User: How does this minibinder sit on its target, a PD(D/E)XK endonuclease domain-containing protein from Mycobacteriaceae?

Target: MTSAFKRPKLSTQQVGAAGEHFVAAEIHRRGGYAVTFSGNMHDIDLLASDANHDRVISIQVKTKTAGTWQTSTKRGKKRRAPEAETKYWVLVDLGNEHPEFYVVPLWWMENDIHKAHSKYLADSGGHRVKNDASTHHAIPVSRIAQWKDQWDVLEILPKV

Starting design: MTDELKKRADTVAKKVDANPGADPIARKFADILKSDVDSGNNNPEKYRIIMAKLKRQLEKAKK

Predicted structure:
């Protein structure tokens, strides 16, 4: 009876598209503007701005329905906070009844991936445990929990 | 309305092409503007956001 929370198995493309539309809707609902690009842009899923278009940022969306978010160790870079960040990731979890969002500045995310992979290599003696050439990197929710619903870090939403 | 949008999209594309220091992504955004205008797929908010993005990138490239 309560199958309203059950979801059909979706293609990777459908999951990604759903996440992008949820992020755009949430930005609009909070008083910003967002537009999507239907997968035509590398590393940019949305542009978003304040209502006056004084500030424009780019967003990459990573969406999962279960487990961890998948990305690449190649996205890890040792970084410091810039004076002004204009690039963000929004990680979306669609596994529950309502979407859950984690809004992360790109510099932080790049630095976090770098630190996590460096620690992994140090614990493993300098190479992957399975000894493959994989650049696969998983992000568990626990590593980014501080960023849950942190929409204000985008600096495009009206203050109330 | 369509002719004015085409002129603005063409002007921005020419400015991007004339500025070799512009971020390569600027050309992709300029191409999107032109394609949307040429095909009649107008979304005023998408147009405004992309134009604002391109303005910022062209200003940065002058430095």
């Amino acid at each position: 009876m309560t199958s309203a929370f059950k979801r059909p198995k979706l293609s990777t493309q459908q999951v990604g598209a759903a996440g992008e539309h949820f992020v755009a809707a949430e930005i609009h609902r909070r008083g910003g503007y967002a537009v999507t690009f239907s997968g035509n842009m590398h590393d940019i899923d949305l542009l978003a701005s304040d209502a006056n278009h004084d500030r424009v940022i780019s967003i990459q969306v990573k969406t999962k329905t279960a487990g961890t978010w998948q990305t690449s160790t190649k996205r890890g870079k040792k970084r410091r906070a810039p004076e002004a960040e204009t690039k963000y990731w929004v990680l979306v979890d669609l596994g529950n009844e309502h979407p859950e969002f984690y809004v992360v500045p790109l510099w932080w995310m790049e630095n976090d991936i770098h630190k996590a992979h460096s620690k992994y290599l140090a614990d493993s003696g300098g190479h992957r445990v399975k000894n493959d050439a994989s650049t696969h990197h998983a992000i568990p929710v626990s590593r980014i929990a501080q960023w849950k619903d942190q929409w204000d870090v985008l600096e495009i939403l009206p203050k109330v | 309305m369509t002719d004015e949008l085409k002129k603005r999209a063409d002007t921005v594309a020419k400015k991007v092409d004339a500025n070799p220091g512009a971020d390569p992504i600027a050309r992709k955004f300029a191409d999107i503007l032109k394609s949307d205008v040429d095909s009649g797929n107008n979304n005023p908010e998408k147009y405004r956001i992309i134009m604002a993005k391109l303005k910022r990138q062209l200003e940065k490239a002058k430095k």

Advisor: Its second and third helices cover a largely hydrophobic patch of target strands and loops, including Val35, Phe37, Met41 and Leu47. All structures and outcomes here are computer predictions, not measurements. Each design is compared with the reference, the best so far.

User: What does asparagine in place of Lys46 do?

Advisor: Lys46, on binder helix 3, lies against the target's Val35 and Phe37. The design ranks far worse. No reliable pose emerges; asparagine may be too short to replace lysine's hydrocarbon stem.

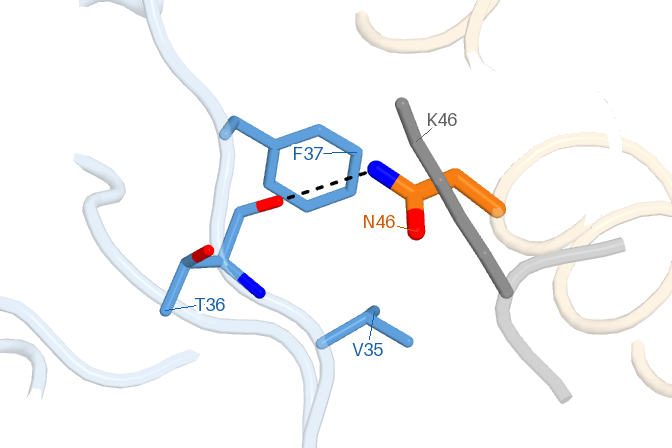
Lys46 (gray) becomes asparagine (orange) beside target Val35 and Phe37 (blue). Only one of the repeated predictions is pictured each time, with dashes for its possible hydrogen bonds; the description keeps to bonds found in a majority of the models.

User: And threonine in place of Phe29?

Advisor: Phe29, on helix 2, nestles among target Phe37, Met41, Ile44 and Leu47. Predicted affinity falls sharply. The binder's placement is uncertain, but threonine probably leaves this hollow underfilled.

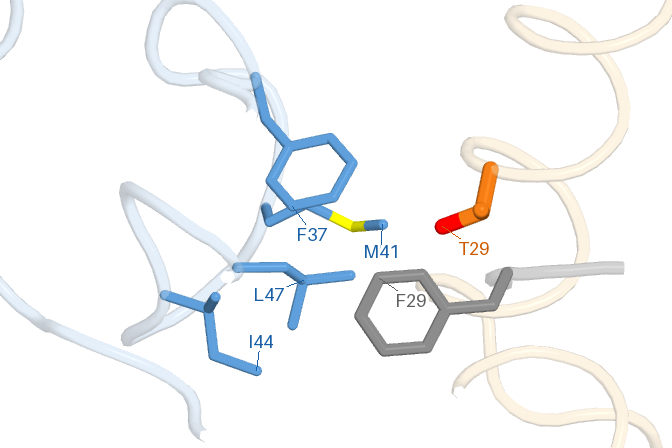
Threonine replaces Phe29 near target Phe37 and Met41.

User: Histidine in place of Phe29?

Advisor: Against phenylalanine in that same hollow, it ranks far lower. There is no trustworthy pose, suggesting that a polar ring suits these greasy neighbours poorly.

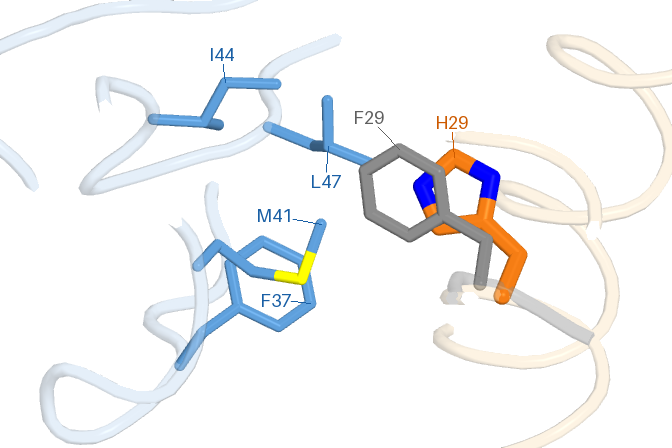
Histidine replaces Phe29, overlaid on the reference pose near target Phe37 and Leu47.

User: Asparagine in place of Ile49?

Advisor: Ile49, on helix 3, touches target Tyr33, Val35, Leu47 and His53. By the model, this design is much less likely to bind. It finds no dependable pose, perhaps because burying an unpaired amide is costly.

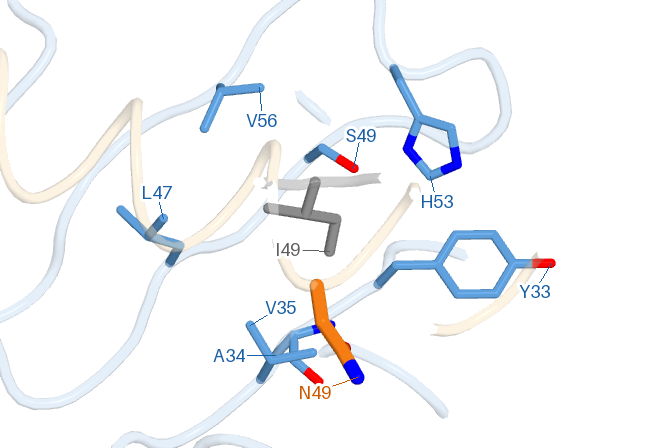
Asparagine replaces Ile49, overlaid on the reference pose near target Tyr33 and Val35.

User: What about isoleucine in place of Arg56?

Advisor: Arg56, further along helix 3, hydrogen-bonds to the backbone of target Asp54. The design ranks better and becomes the reference. Isoleucine rests on the target's Val56, and that nonpolar contact may outweigh a hydrogen bond competing with water.

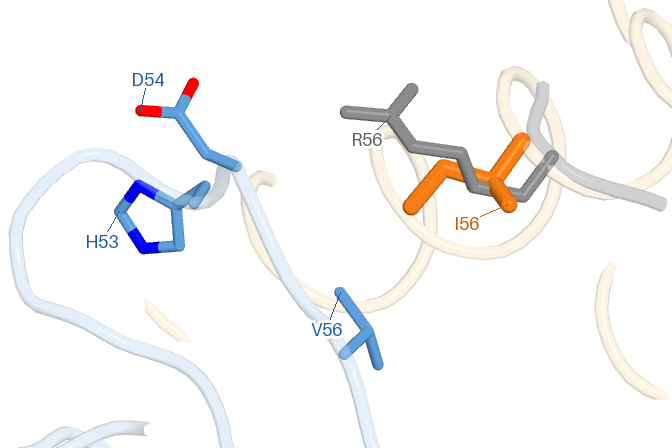
Isoleucine replaces Arg56 near target Asp54 and Val56.

User: Arginine in place of Lys46?

Advisor: Lysine spans target Val35 and Phe37, and the substitution is expected to hurt badly. Arginine keeps Val35 and hydrogen-bonds to the target's Thr36 backbone but leaves Phe37, while binder Phe29 loses target Ile44. Fit apparently matters beyond charge.

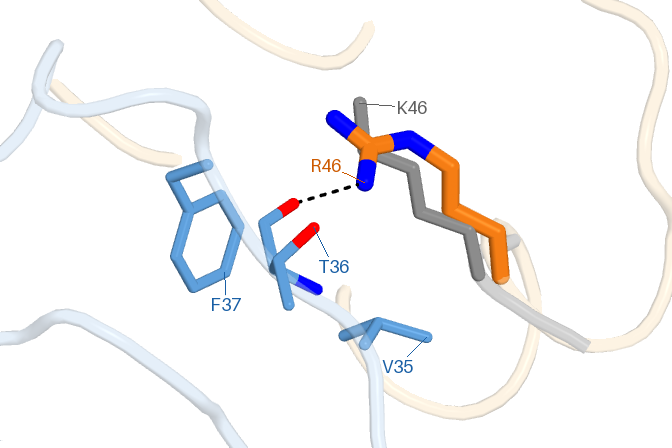
Arginine replaces Lys46 beside target Val35, Thr36 and Phe37.

User: Leucine in place of Lys46?

Advisor: Compared with lysine on that same target pair, it ranks lower. Leucine reaches only Val35, which binder Glu45 now also touches, and binder Ile50 loses target Phe37. Poorer coverage of that ring is a plausible cause.

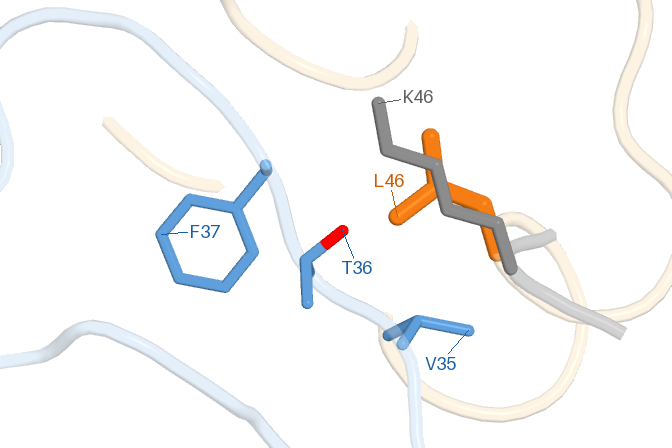
Leucine replaces Lys46 beside target Val35 and Phe37.

User: Valine in place of Ile49?

Advisor: In the reference, Ile49 meets target Tyr33, Ala34, Val35 and Leu47. Predicted affinity falls steeply. No convincing pose remains, although valine is only a carbon smaller, which suggests an exacting fit.

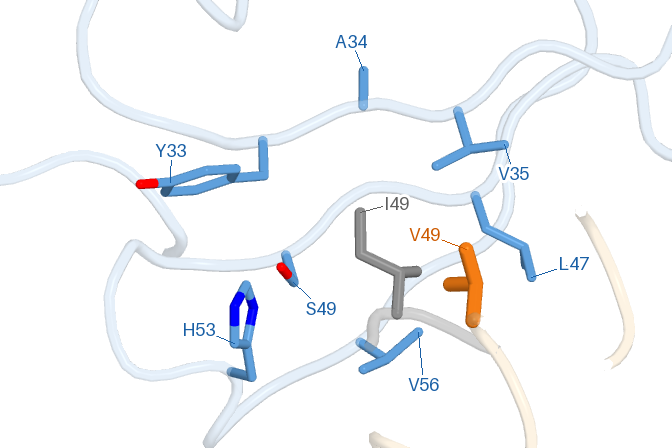
Valine replaces Ile49 near target Tyr33, Val35 and Leu47.

User: Together, glutamate in place of Ala52, leucine in place of Lys53 and valine in place of Ile56?

Advisor: On helix 3, Ala52 grazes target His53 and Val56, Lys53 lies on target Leu47 and Val56, and Ile56 also meets that valine. The design ranks far worse. Its pose is unresolved, and no single substitution can be blamed.

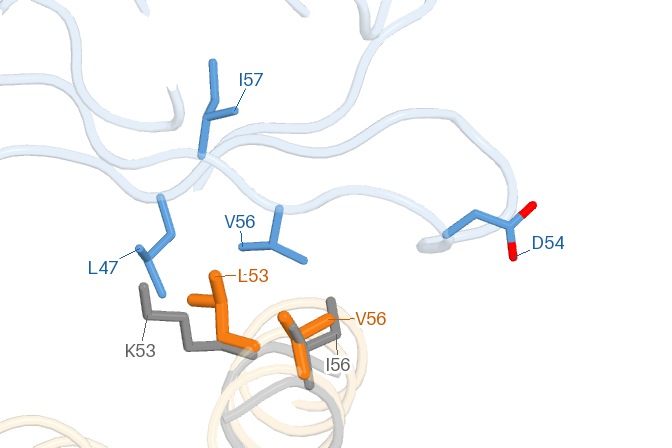
Leucine and valine replace Lys53 and Ile56, overlaid on the reference pose near target Leu47 and Val56.

User: Phenylalanine in place of Lys53?

Advisor: The lysine leans on target Leu47 and Val56. Predicted affinity rises, making this the reference. Phenylalanine keeps the same partners, probably covering them more fully without bringing a charge.

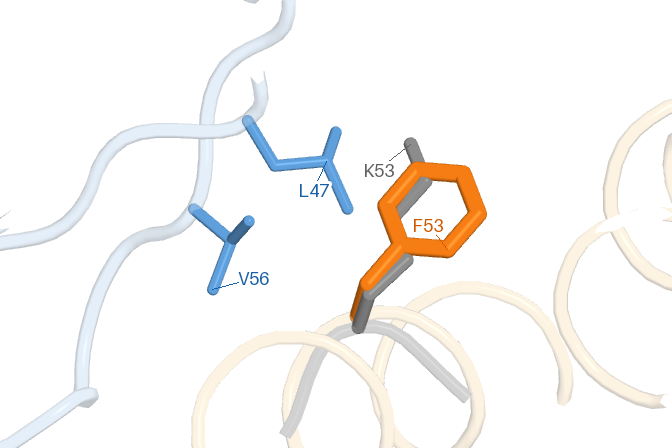
Phenylalanine replaces Lys53 beside target Leu47 and Val56.

User: How about threonine in place of Ile25, glycine in place of Lys28 and leucine in place of Glu45?

Advisor: Ile25 and Lys28, on helix 2, touch target Met41. Glu45, on helix 3, contacts target Tyr33 and hydrogen-bonds to His53. The design ranks higher, and all three substitutions enter the reference.

Thr25 meets target Met41 and Ile44, Gly28 hardly reaches Met41, and Leu45 covers target Tyr33 and Val35. Binder Asp23 gains a salt bridge to target Lys87, and binder Arg48 a hydrogen bond to target His53. Both packing and polar pairing may contribute, but the credit cannot be divided.

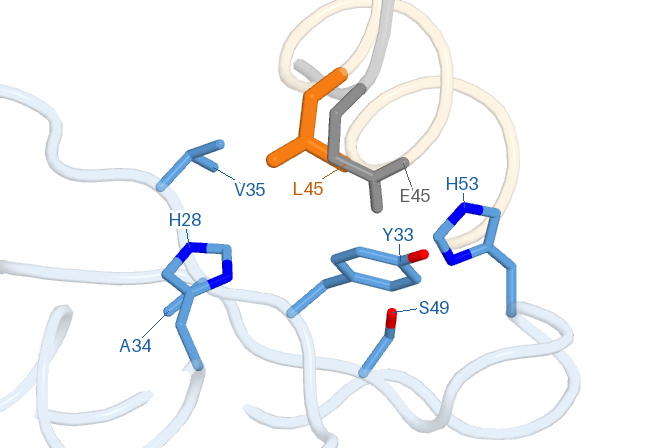
Leucine replaces Glu45 near target Tyr33, Val35 and His53.

User: Leucine in place of Phe29, with methionine in place of both Ile32 and Arg48?

Advisor: Phe29 fills its hollow, Ile32 on helix 2 touches target Phe37 and Met41, and Arg48 on helix 3 bonds to target His53. This design ranks worse. The neighbours persist, but the hydrogen bond disappears and binder Lys46 loses target Val35. Either loss, or the missing ring, could matter.

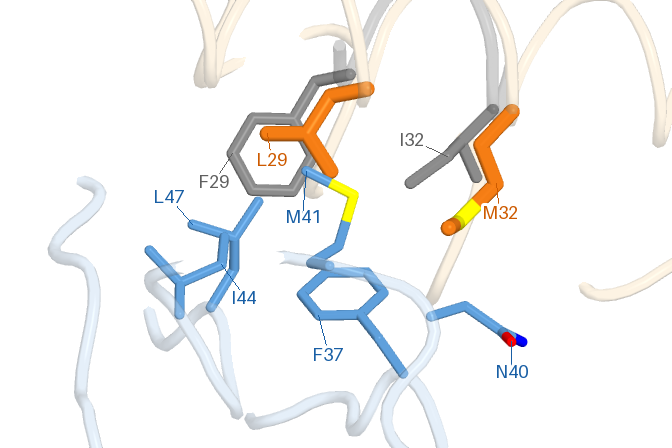
Leucine and methionine replace Phe29 and Ile32 near target Phe37 and Met41.

User: Tyrosine in place of Phe29?

Advisor: Phe29 still contacts target Phe37, Met41, Ile44 and Leu47. The model makes binding much less likely. Tyrosine keeps those partners, so the contacts offer no explanation; burying its hydroxyl may be the cost.

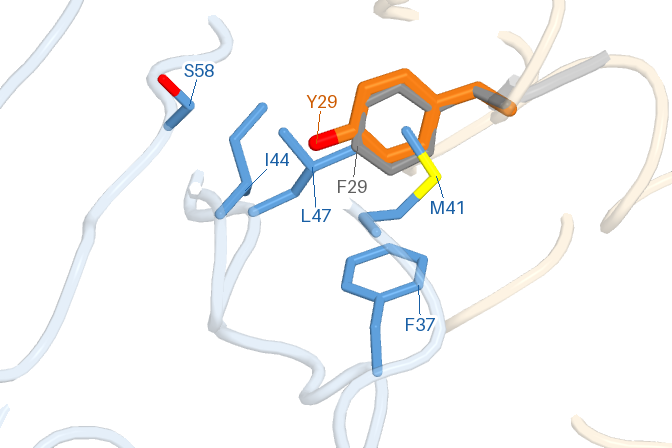
Tyrosine replaces Phe29 among target Phe37, Met41, Ile44 and Leu47.

User: Methionine in place of Ile50?

Advisor: Ile50, on helix 3, touches target Phe37. The ranking is about level, so the reference stays. Methionine meets the same ring, apparently serving equally well.

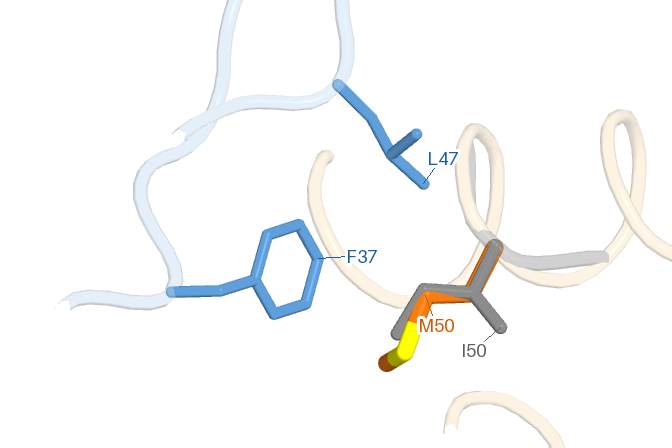
Methionine replaces Ile50 near target Phe37 and Leu47.

User: And valine in place of Ile50?

Advisor: Relative to isoleucine on target Phe37, predicted affinity barely moves, and the reference stands. Valine keeps that contact, suggesting some freedom in size here.

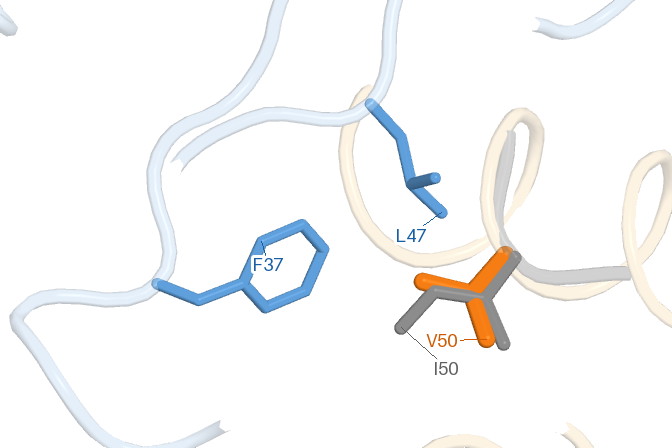
Valine replaces Ile50 near target Phe37 and Leu47.

User: Alanine in place of Phe29, arginine in place of Lys46 and lysine in place of Ile50?

Advisor: All three original residues touch target Phe37, with Phe29 filling the hollow and Lys46 also meeting target Val35. The design ranks far lower. Ala29 keeps only Phe37, which Lys50 also touches, while Arg46 meets Val35 and hydrogen-bonds to target Thr36. New contacts elsewhere, with target Ser38, Gly39 and His53, seemingly cannot offset the lost packing, though the substitutions' effects are entangled.

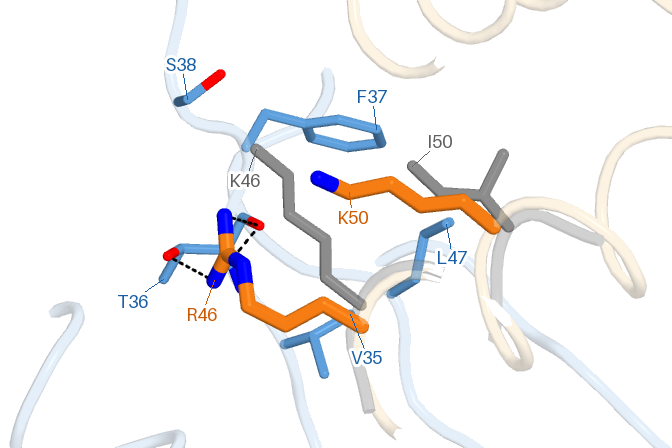
Arginine and lysine replace Lys46 and Ile50 near target Val35, Thr36 and Phe37.

User: Leucine in place of Thr25?

Advisor: Thr25 sits against target Met41 and Ile44. The substitution is expected to hurt. Leucine touches both too, so the contacts leave the reason unclear.

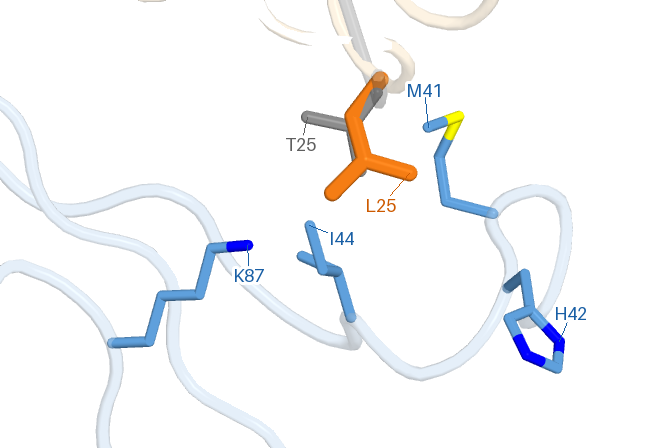
Leucine replaces Thr25 near target Met41, Ile44 and Lys87.

User: Tryptophan in place of Ile49?

Advisor: Ile49 rests on target Tyr33, Ala34, Val35 and Leu47. The design ranks much worse. No reliable pose is found, probably because tryptophan is too bulky for this spot.

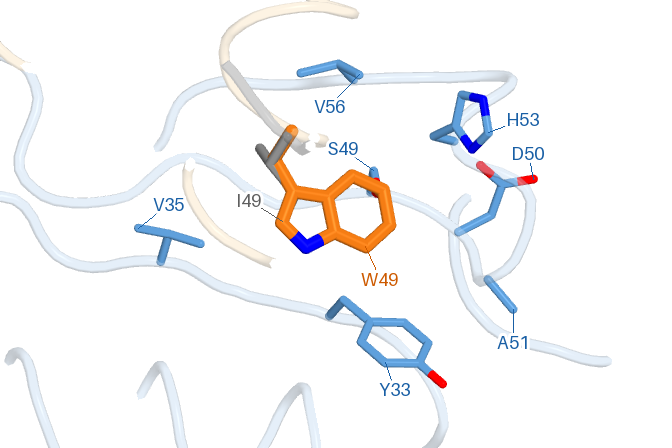
Tryptophan replaces Ile49 near target Tyr33, Val35 and His53.

User: Which design is best overall, and what does this target want?

Advisor: The best carries Thr25, Gly28, Leu45, Phe53 and Ile56. It ranks far higher than the start, with a confidently predicted interface.

Final design: MTDELKKRADTVAKKVDANPGADPTARGFADILKSDVDSGNNNPLKYRIIMAFLKIQLEKAKK

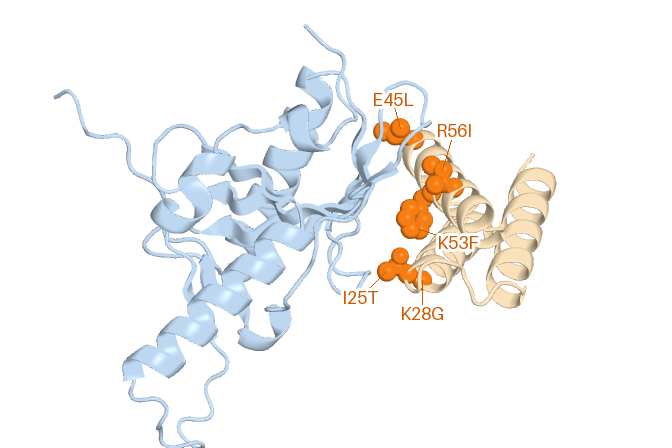
The final complex shows the target in pale blue, the binder in pale orange and the substituted side chains as orange spheres.

The predictions favor a closely fitted hydrophobic core: binder Phe29 among target Phe37, Met41, Ile44 and Leu47, Ile49 on the target's strands, and the stem of Lys46 across target Val35 and Phe37. Binder Ile32 and Ile50 add cover on Phe37, with methionine or valine also tolerated at 50.

They also favor nonpolar side chains around target Val56, namely phenylalanine at binder position 53 and isoleucine at 56. Thr25, Gly28 and Leu45 are supported as a set, accompanied by polar links to target Lys87 and His53.

In the binder, they argue against small or polar residues at 29, even tyrosine; smaller, polar or bulky ones at 49; asparagine, arginine or leucine at 46; and leucine at 25.